# Editing a minibinder against an acyl-CoA thioesterase

The target is an acyl-CoA thioesterase from the Bacteroidota/Chlorobiota group. Its site offers two strand edges for backbone pairing, flanked by helices and loops.

Target sequence: MGVAYHTHYLDYFEEARTEALRSVGLPYKSLEDGGIIMPVVEATLRYRASAYYDDLLEIETVFAELPRVRVPIDYTVRRTGEEAVLATGRVVLCFVDTERGRPVPAPEVVRAAFETAAEAA

Starting minibinder, 90 residues: MKLKKNGKFELSHKTEVEVSEEDLNGEAAIASLLLKASPEEVLAFLKADDDASVEFKVGNAVISVKKRKNGDGYDLEINIKVSIEDLEDQ

Structure prediction before any mutation:
């Protein structure tokens, strides 16, 4: 195995999706205030090359479908300014109603926000 | 955010992240995951000169770690699946 920051990519992905969701009007706090959390149900990480201290990484976060029950998210990691892919990932989230303690389909507020963001793009 | 080029739904976002000092222990993090697996399987995985994989459970999660030979080194793949009863509609 080469030098790699394997589990830290999950943290980087979390930061990236948090910012992406904020940019479409869905900060995690607003979902939590409405009684909805988004736990991870699946994650896959693929590592191609190492990242090093003081590297600036660009993470592209892609939602390739409108959420229905799950939210699959694809990630591509590059060193800023470089074409080479250092790592890729896929994280699948679900929606859980905290009051009932069980999974629910994507709330309409979530679906509407994604639709609005896609139209504005 | 950008619209898909062929009319299919897509939303994308770019984020910049700086690798910090606490991030330097990535190999230690993989070692910590592998400690949850059978020692015999982990040793075989680490010693393999070619493709190898190990799979194990931690709580509700099934964790698979694979290595694939790629030139002089290996590509590493980690897959984690968590069972949530009501989300397994098919």
């Amino acid at each position: 195995m080469g030098v790699a920051y394997h589990t830290h990519y999950l943290d980087y992905f979390e930061e990236a999706r948090t910012e992406a969701l904020r940019s479409v009007g869905l900060p995690y706090k607003s979902l939590e205030d409405g009684g909805i959390i988004m736990p991870v149900v699946e994650a896959t990480l693929r590592y191609r090359a190492s990242a090093y201290y003081d590297d600036l990484l660009e993470i592209e976060t892609v939602f390739a479908e409108l959420p229905r029950v799950r939210v699959p998210i694809d990630y591509t990691v590059r060193r800023t300014g470089e074409e080479a892919v250092l790592a890729t990932g896929r994280v699948v989230l679900c929606f859980v109603d905290t009051e009932r303690g069980r999974p629910v389909p994507a709330p309409e507020v979530v679906r509407a926000a994604f639709e609005t963001a896609a139209e504005a793009a | 955010m950008k619209l898909k080029k062929n009319g299919k739904f897509e939303l994308s976002h770019k984020t910049e992240v700086e690798v910090s000092e606490e991030d330097l222990n990535g190999e230690a993090a993989i070692a910590s995951l592998l400690l949850k697996a059978s020692p015999e399987e982990v040793l075989a995985f680490l010693k393999a000169d070619d493709d190898a994989s190990v799979e194990f459970k931690v709580g509700n999660a099934v964790i698979s770690v694979k290595k694939r030979k790629n030139g002089d080194g290996y590509d590493l793949e980690i897959n984690i699946k968590v069972s949530i009863e009501d989300l397994e509609d098919q």

Binder strand 1 runs along target residues D54 to F63, and binder strand 4 along target V41 to Y47. Every structure and effect on binding here is computed, not measured. Each mutant is made from the working design, the best so far, and compared with it.

## 1. M1→I/E27→K

If M1→I/E27→K were made, would you call the result a stronger or weaker binder? Neither; predicted binding is comparable. Binder residue 1 trades target A20 and V24 for A121, while residue 27 makes no lasting contact with either charge. We keep the starting design.

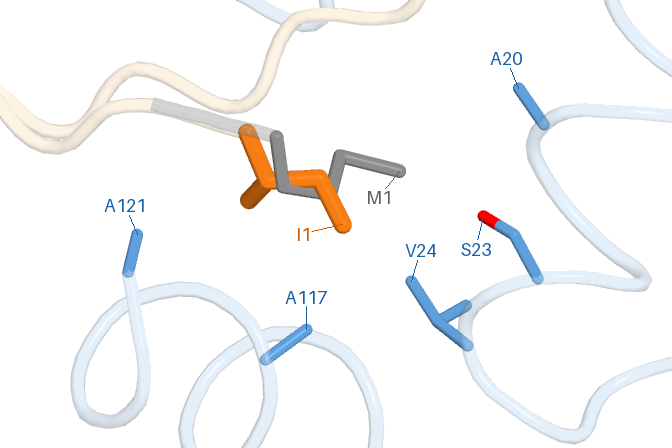
M1→I near target A20, V24 and A121, with the old side chain gray, the new one orange and target residues blue. These views use one predicted model apiece and draw its polar contacts as dashes; the text goes by what most predictions agree on, which may be fewer bonds.

## 2. H13→F/E22→G

Assume H13→F/E22→G were introduced. Is binding predicted to drop? No, it is predicted to rise sharply. Binder F13 keeps the backbone bond to target T61 and exchanges contact with charged E19 for V24 and F63, a nonpolar patch suited to a phenyl ring. Binder residue 22 loses its bond to target H8, but neighboring D23 now lies against target Y52 and hydrogen-bonds to the Y53 backbone. Glycine's flexibility may allow this rearrangement. Either edit could contribute, and both carry forward.

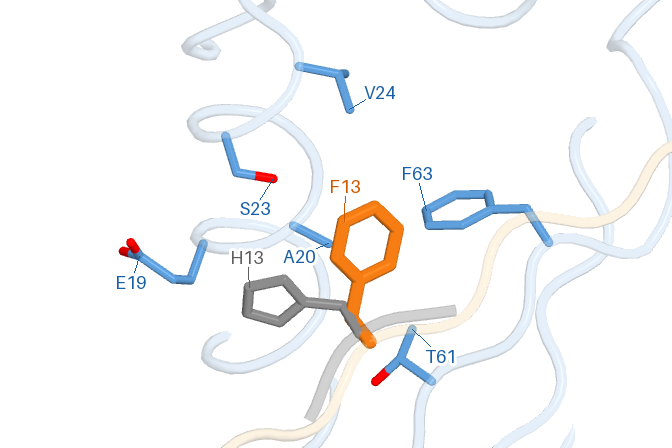
H13→F among target E19, A20, V24, T61 and F63.

## 3. A29→E

Does binding survive A29→E intact? Yes, and it is predicted to improve. Alanine on binder helix 1 only grazes the target. Glutamate reaches far enough to hydrogen-bond with target T7 and H8 and the backbone of H8 and Y9, and it rests against Y47. A carboxylate is a good partner for backbone amides, which probably explains the gain. E29 joins the working design.

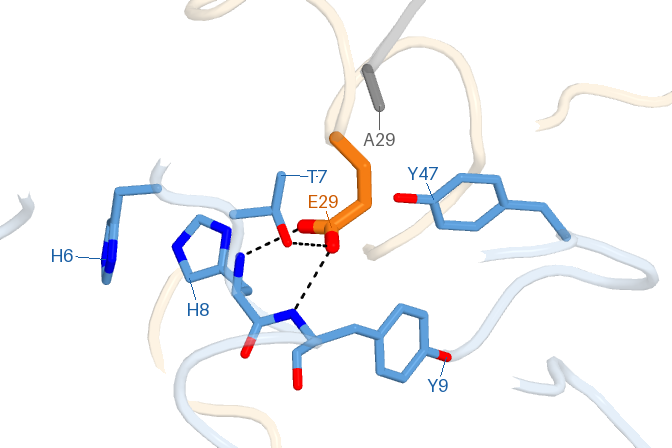
A29→E beside target T7, H8, Y9 and Y47.

## 4. V17→M

Is this binder improved by V17→M? It appears not; predicted binding hardly changes. Methionine keeps the backbone bond to target L57 and reaches E15 and A16 on the target helix, but gives up valine's packing against L57. The trade seems even, and valine stays.

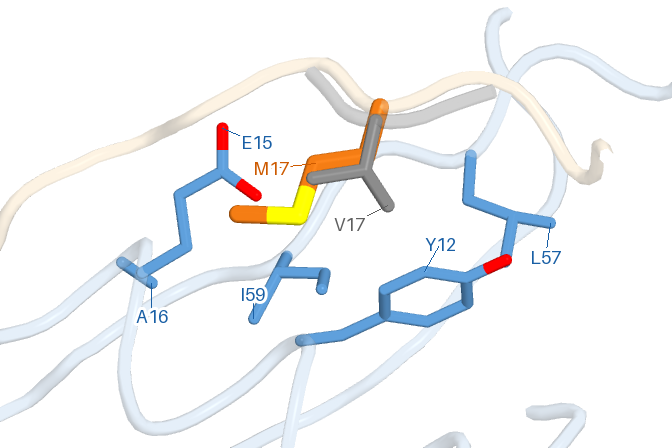
V17→M among target Y12, E15, A16, L57 and I59.

## 5. G22→K

Would the binder bind better or worse after G22→K? Far worse, by the prediction. Lysine merely brushes target H8, but its neighbors shift: binder E21 loses its hydrogen bond to that histidine, and binder D23 leaves target Y52 and Y53 for H8 and Y12. The loop sat similarly with the original glutamate, suggesting that long side chains of either charge disfavor the shape glycine permits. We keep G22.

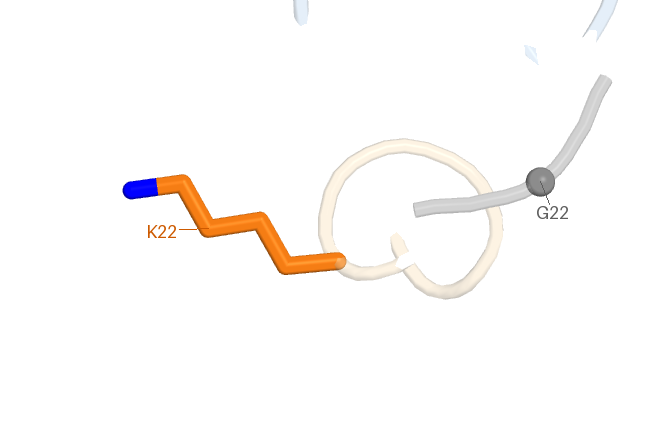
G22→K, with the old binder laid onto the new pose and no target residue near enough to draw.

## 6. V17→M/V58→H

If V17→M/V58→H were made, would you expect a stronger or weaker binder? Weaker, as modelled. Binder M17 again reaches target E15 and A16, and residue 58 has no lasting target contact before or after. Since methionine alone was neutral, histidine or the combination may act indirectly; binder D23 does lose its bond to the target Y53 backbone. Neither edit is kept.

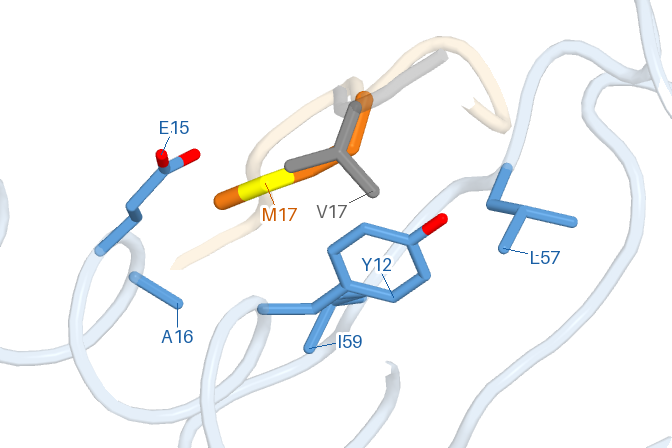
V17→M in this mutant, with target Y12, E15, A16 and I59.

## 7. L3→R

Assume L3→R were introduced. Is binding predicted to drop? No, it is predicted to stay level. Arginine lies against target A118, where leucine had no regular partner. That peripheral contact apparently adds little, so L3 remains.

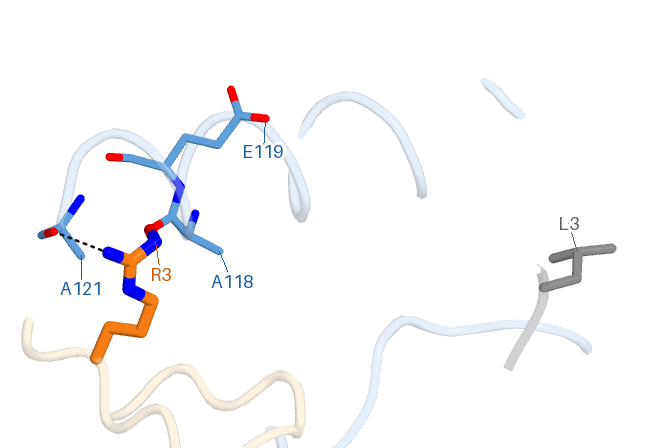
L3→R near target A118, E119 and A121, with the old binder laid onto the new pose.

## 8. L11→I/G22→E/E29→A

Does binding survive L11→I/G22→E/E29→A intact? No, it is predicted to weaken greatly. Binder A29 cannot make glutamate's hydrogen bonds to target T7, H8 and Y9. With E22 restored, binder D23 again leaves target Y52 and Y53. Binder I11 keeps its backbone bond to target F63 but stops packing against it. The two reversions could explain the loss, leaving isoleucine's share unknown. We discard the mutant.

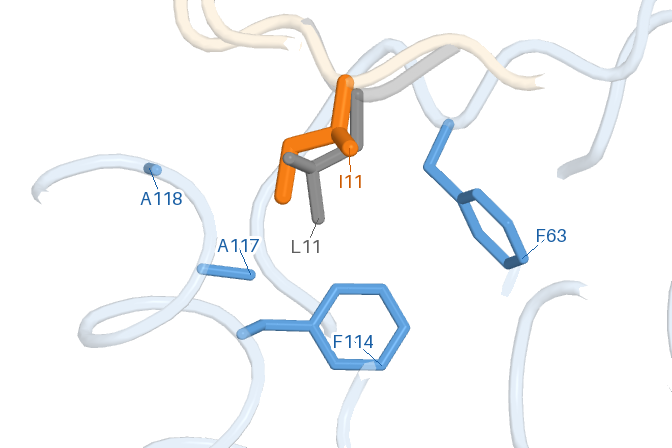
L11→I beside target F63, F114, A117 and A118.

## 9. F9→K/I80→R/L87→D

Is this binder improved by F9→K/I80→R/L87→D? It appears not; computed binding is much worse. Binder residue 9 loses target E65 and F114. Residue 80 loses target Y5 and shifts its backbone bond from A43 to V41. Residue 87 lets go of target V41, R70, C94 and P103. Each edit puts a charge where a nonpolar side chain was packed, so all are plausible culprits, and none is kept.

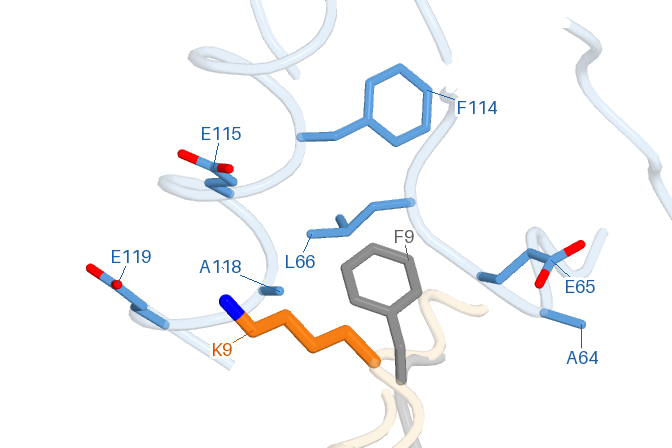
F9→K near target E65, L66, F114 and A118.

## 10. K14→P/K36→F

Would the binder bind better or worse after K14→P/K36→F? Neither; it is expected to be similar. Proline removes the salt bridge to target E58, and binder residue 36 finds no steady partner in either form. Proline often disrupts strands, yet seems tolerated here, and the salt bridge looks dispensable. Both lysines stay.

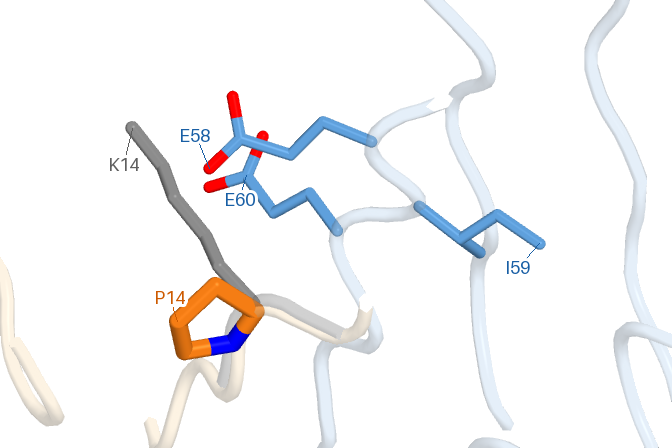
K14→P opposite target E58, I59 and E60.

## 11. L11→H/E21→D/D23→Y

If L11→H/E21→D/D23→Y were made, would you call the result stronger or weaker? Weaker, in the prediction. The more polar binder H11 loses target F114, A117 and A118, and nearby binder F13 slips off target V24 and F63. Binder D21 still bonds to target H8, while Y23 keeps target Y52 but loses the Y53 backbone bond. The cost could lie in either region. The working design stands.

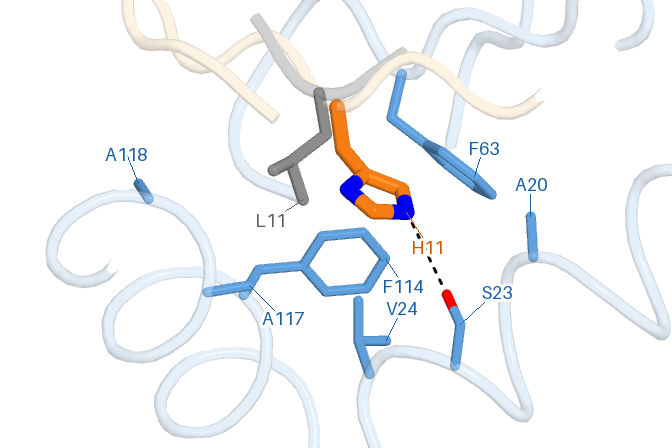
L11→H among target V24, F63, F114, A117 and A118.

## 12. S20→K

Assume S20→K were introduced. Is binding predicted to drop? No, it is predicted to hold steady. Both side chains only skim target Y12 and Y53, so the added length and charge seem to find neither a partner nor an obstacle. We keep serine.

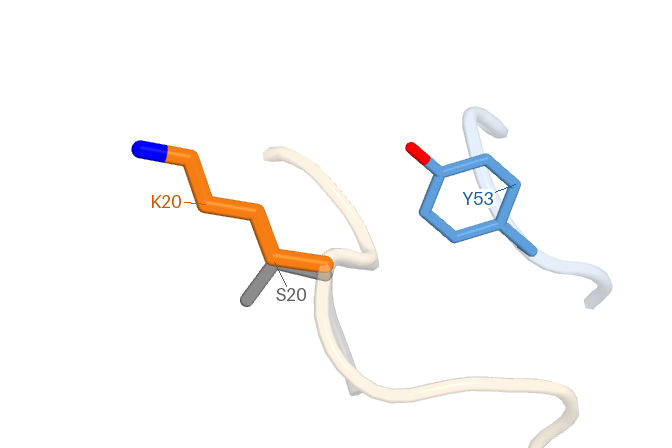
S20→K beside target Y53.

## 13. K14→L/E29→I/D86→E

Does binding survive K14→L/E29→I/D86→E intact? No, modelled binding falls steeply. Binder I29 still touches target Y47, but its hydrocarbon side chain cannot hydrogen-bond to T7, H8 or Y9. Binder L14 gives up the salt bridge to target E58, and binder E86 leaves target P103. Earlier mutants make position 29 the likeliest cause, although this one does not isolate it. Nothing carries forward.

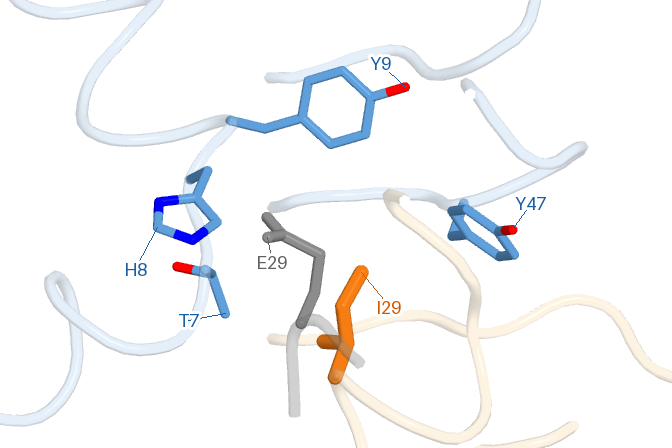
E29→I near target T7, H8, Y9 and Y47.

## 14. K14→E/L33→R

Is this binder improved by K14→E/L33→R? It appears not; predicted binding worsens greatly. Binder E14 and E16 now both sit near the like charge of target E58, and repulsion may cost more than simply losing a salt bridge. Binder R33 abandons leucine's contact with the ring of target Y5, and binder D23 loses target Y52 and Y53. Either edit could be responsible, and both are dropped.

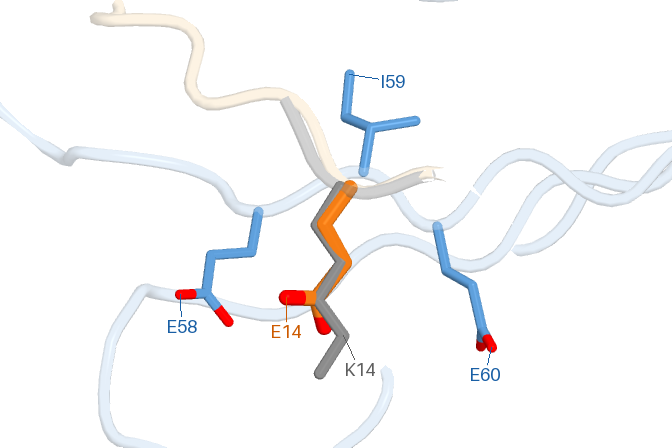
K14→E opposite target E58, I59 and E60.

## 15. V19→A/G26→K

Would the binder bind better or worse after V19→A/G26→K? Worse, as computed. Binder A19 keeps its backbone bonds to target D54 and D55, but loses valine's packing among Y52, Y53, D55 and L57. Binder K26 gains contact with target Y47. Alanine probably leaves a hydrophobic corner underfilled, though lysine may share the blame. We keep V19 and G26.

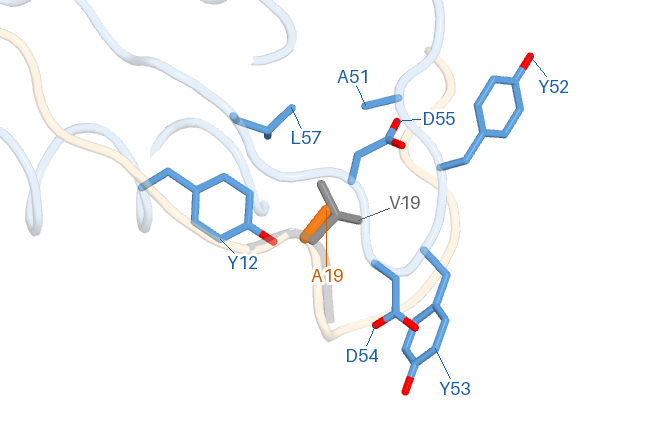
V19→A among target Y52, Y53, D54, D55 and L57.

## 16. E16→A/L76→Y/Q90→M

If E16→A/L76→Y/Q90→M were made, would you expect a stronger or weaker binder? Stronger, by the prediction. Binder residue 90 moves from target R70 onto V69, P103, V104 and P105, a nonpolar surface suited to flexible methionine. Binder A16 trades a hydrogen bond with target T80 for packing on L56, and removes a negative charge near an acidic strand. Binder Y76 keeps the backbone bond to target Y47. The credit cannot be divided, and all three edits enter the working design.

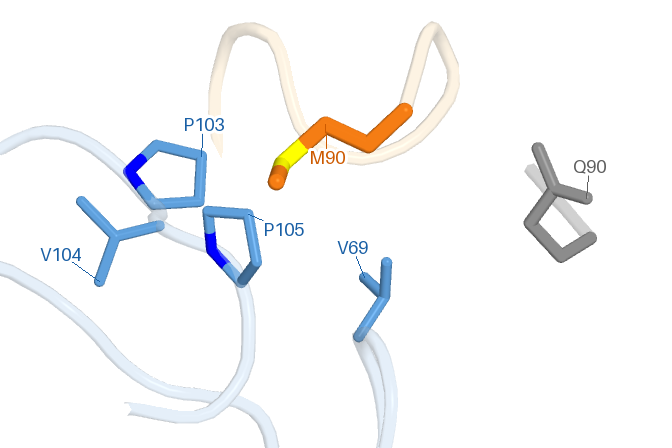
Q90→M beside target V69, P103, V104 and P105, with the old binder laid onto the new pose.

## 17. V17→M

Assume V17→M were introduced into this new working design. Is binding predicted to drop? No, it is predicted to stay level. Methionine again adds target E15 and A16, while binder K36 loses target A4. Touching more residues at one position need not help, and valine remains.

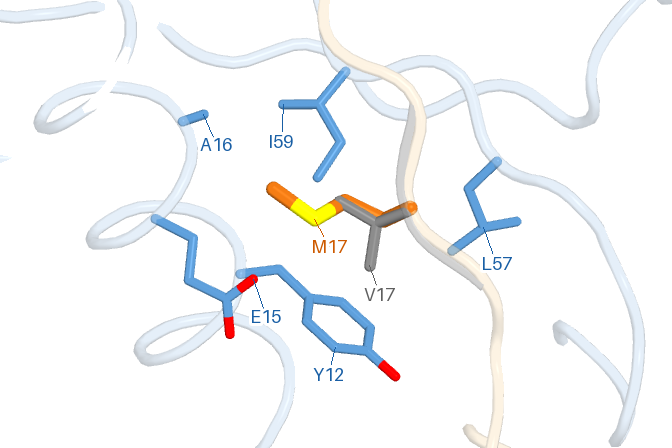
V17→M with target Y12, E15, A16, L57 and I59.

## 18. G26→P/V58→H

Does binding survive G26→P/V58→H intact? Yes, it is predicted to be about the same. Binder P26 and I30 settle against target Y47, while H58, like valine, only grazes target Y5. H58 appeared earlier in a mutant predicted to be weaker, so its effect may depend on the surrounding sequence. Neither edit is adopted.

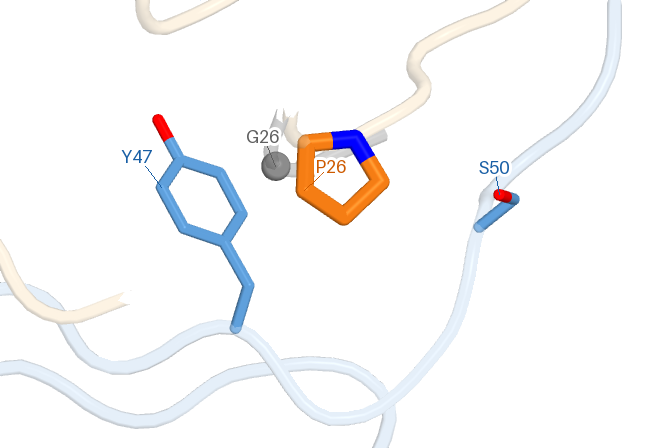
G26→P near target Y47 and S50.

## 19. F13→Y/E88→Q

Is this binder improved by F13→Y/E88→Q? It appears not; computed binding is little changed. Binder Y13 leaves target V24 and F63 for the polar E19 and S23, as might suit its hydroxyl. Binder M1 moves onto target A20 and V24, perhaps compensating. Binder residue 88 scarcely reaches target R70 either way. The working design stands.

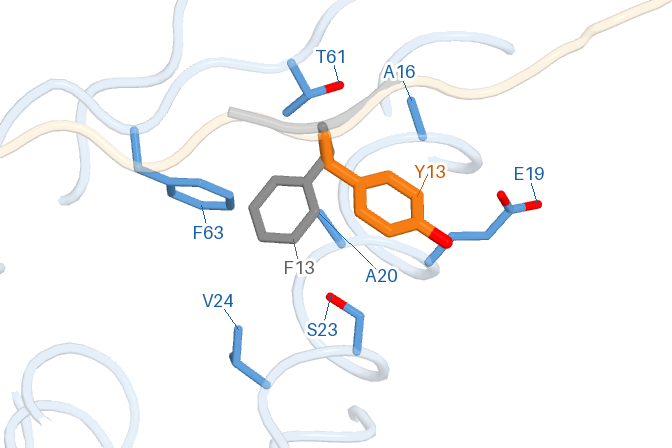
F13→Y among target E19, A20, S23, V24 and F63.

## What this target wants from a binder

The best design is mutant 16, carrying H13→F/E16→A/E22→G/A29→E/L76→Y/Q90→M. It is predicted to bind far better than the start, and its interface is modelled with confidence.

Final sequence: MKLKKNGKFELSFKTAVEVSEGDLNGEAEIASLLLKASPEEVLAFLKADDDASVEFKVGNAVISVKKRKNGDGYDYEINIKVSIEDLEDM

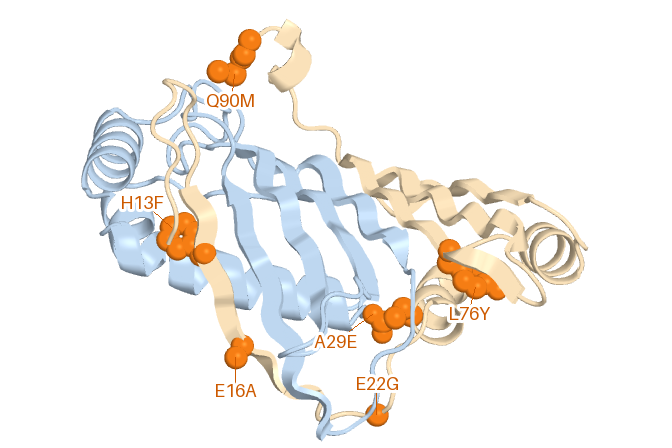
The final complex, with the target pale blue, the binder pale orange and side chains that differ from the start as orange spheres.

The predictions favor a binder that pairs with both strand edges and covers the adjoining nonpolar surfaces. Binder F9, L11 and F13 gather around target F63 and F114, and binder V19 fills the corner by target Y52 and Y53. Binder L33 and I80 meet target Y5, while binder L87 and M90 lie around target P103. Support for these hydrophobic choices comes from combined edits, so their individual worth is uncertain.

Single edits give clearer support to glycine at binder position 22, which seems to let the loop settle against the target, and to glutamate at 29, which hydrogen-bonds with target T7, H8 and Y9.

The predictions argue against long side chains at binder position 22 and nonpolar ones at 29. Less directly, they disfavor charged or polar residues at the hydrophobic anchors, a smaller residue at 19, and an acid facing target E58. Extra bulk at binder positions 3, 17 and 20 brings no predicted gain.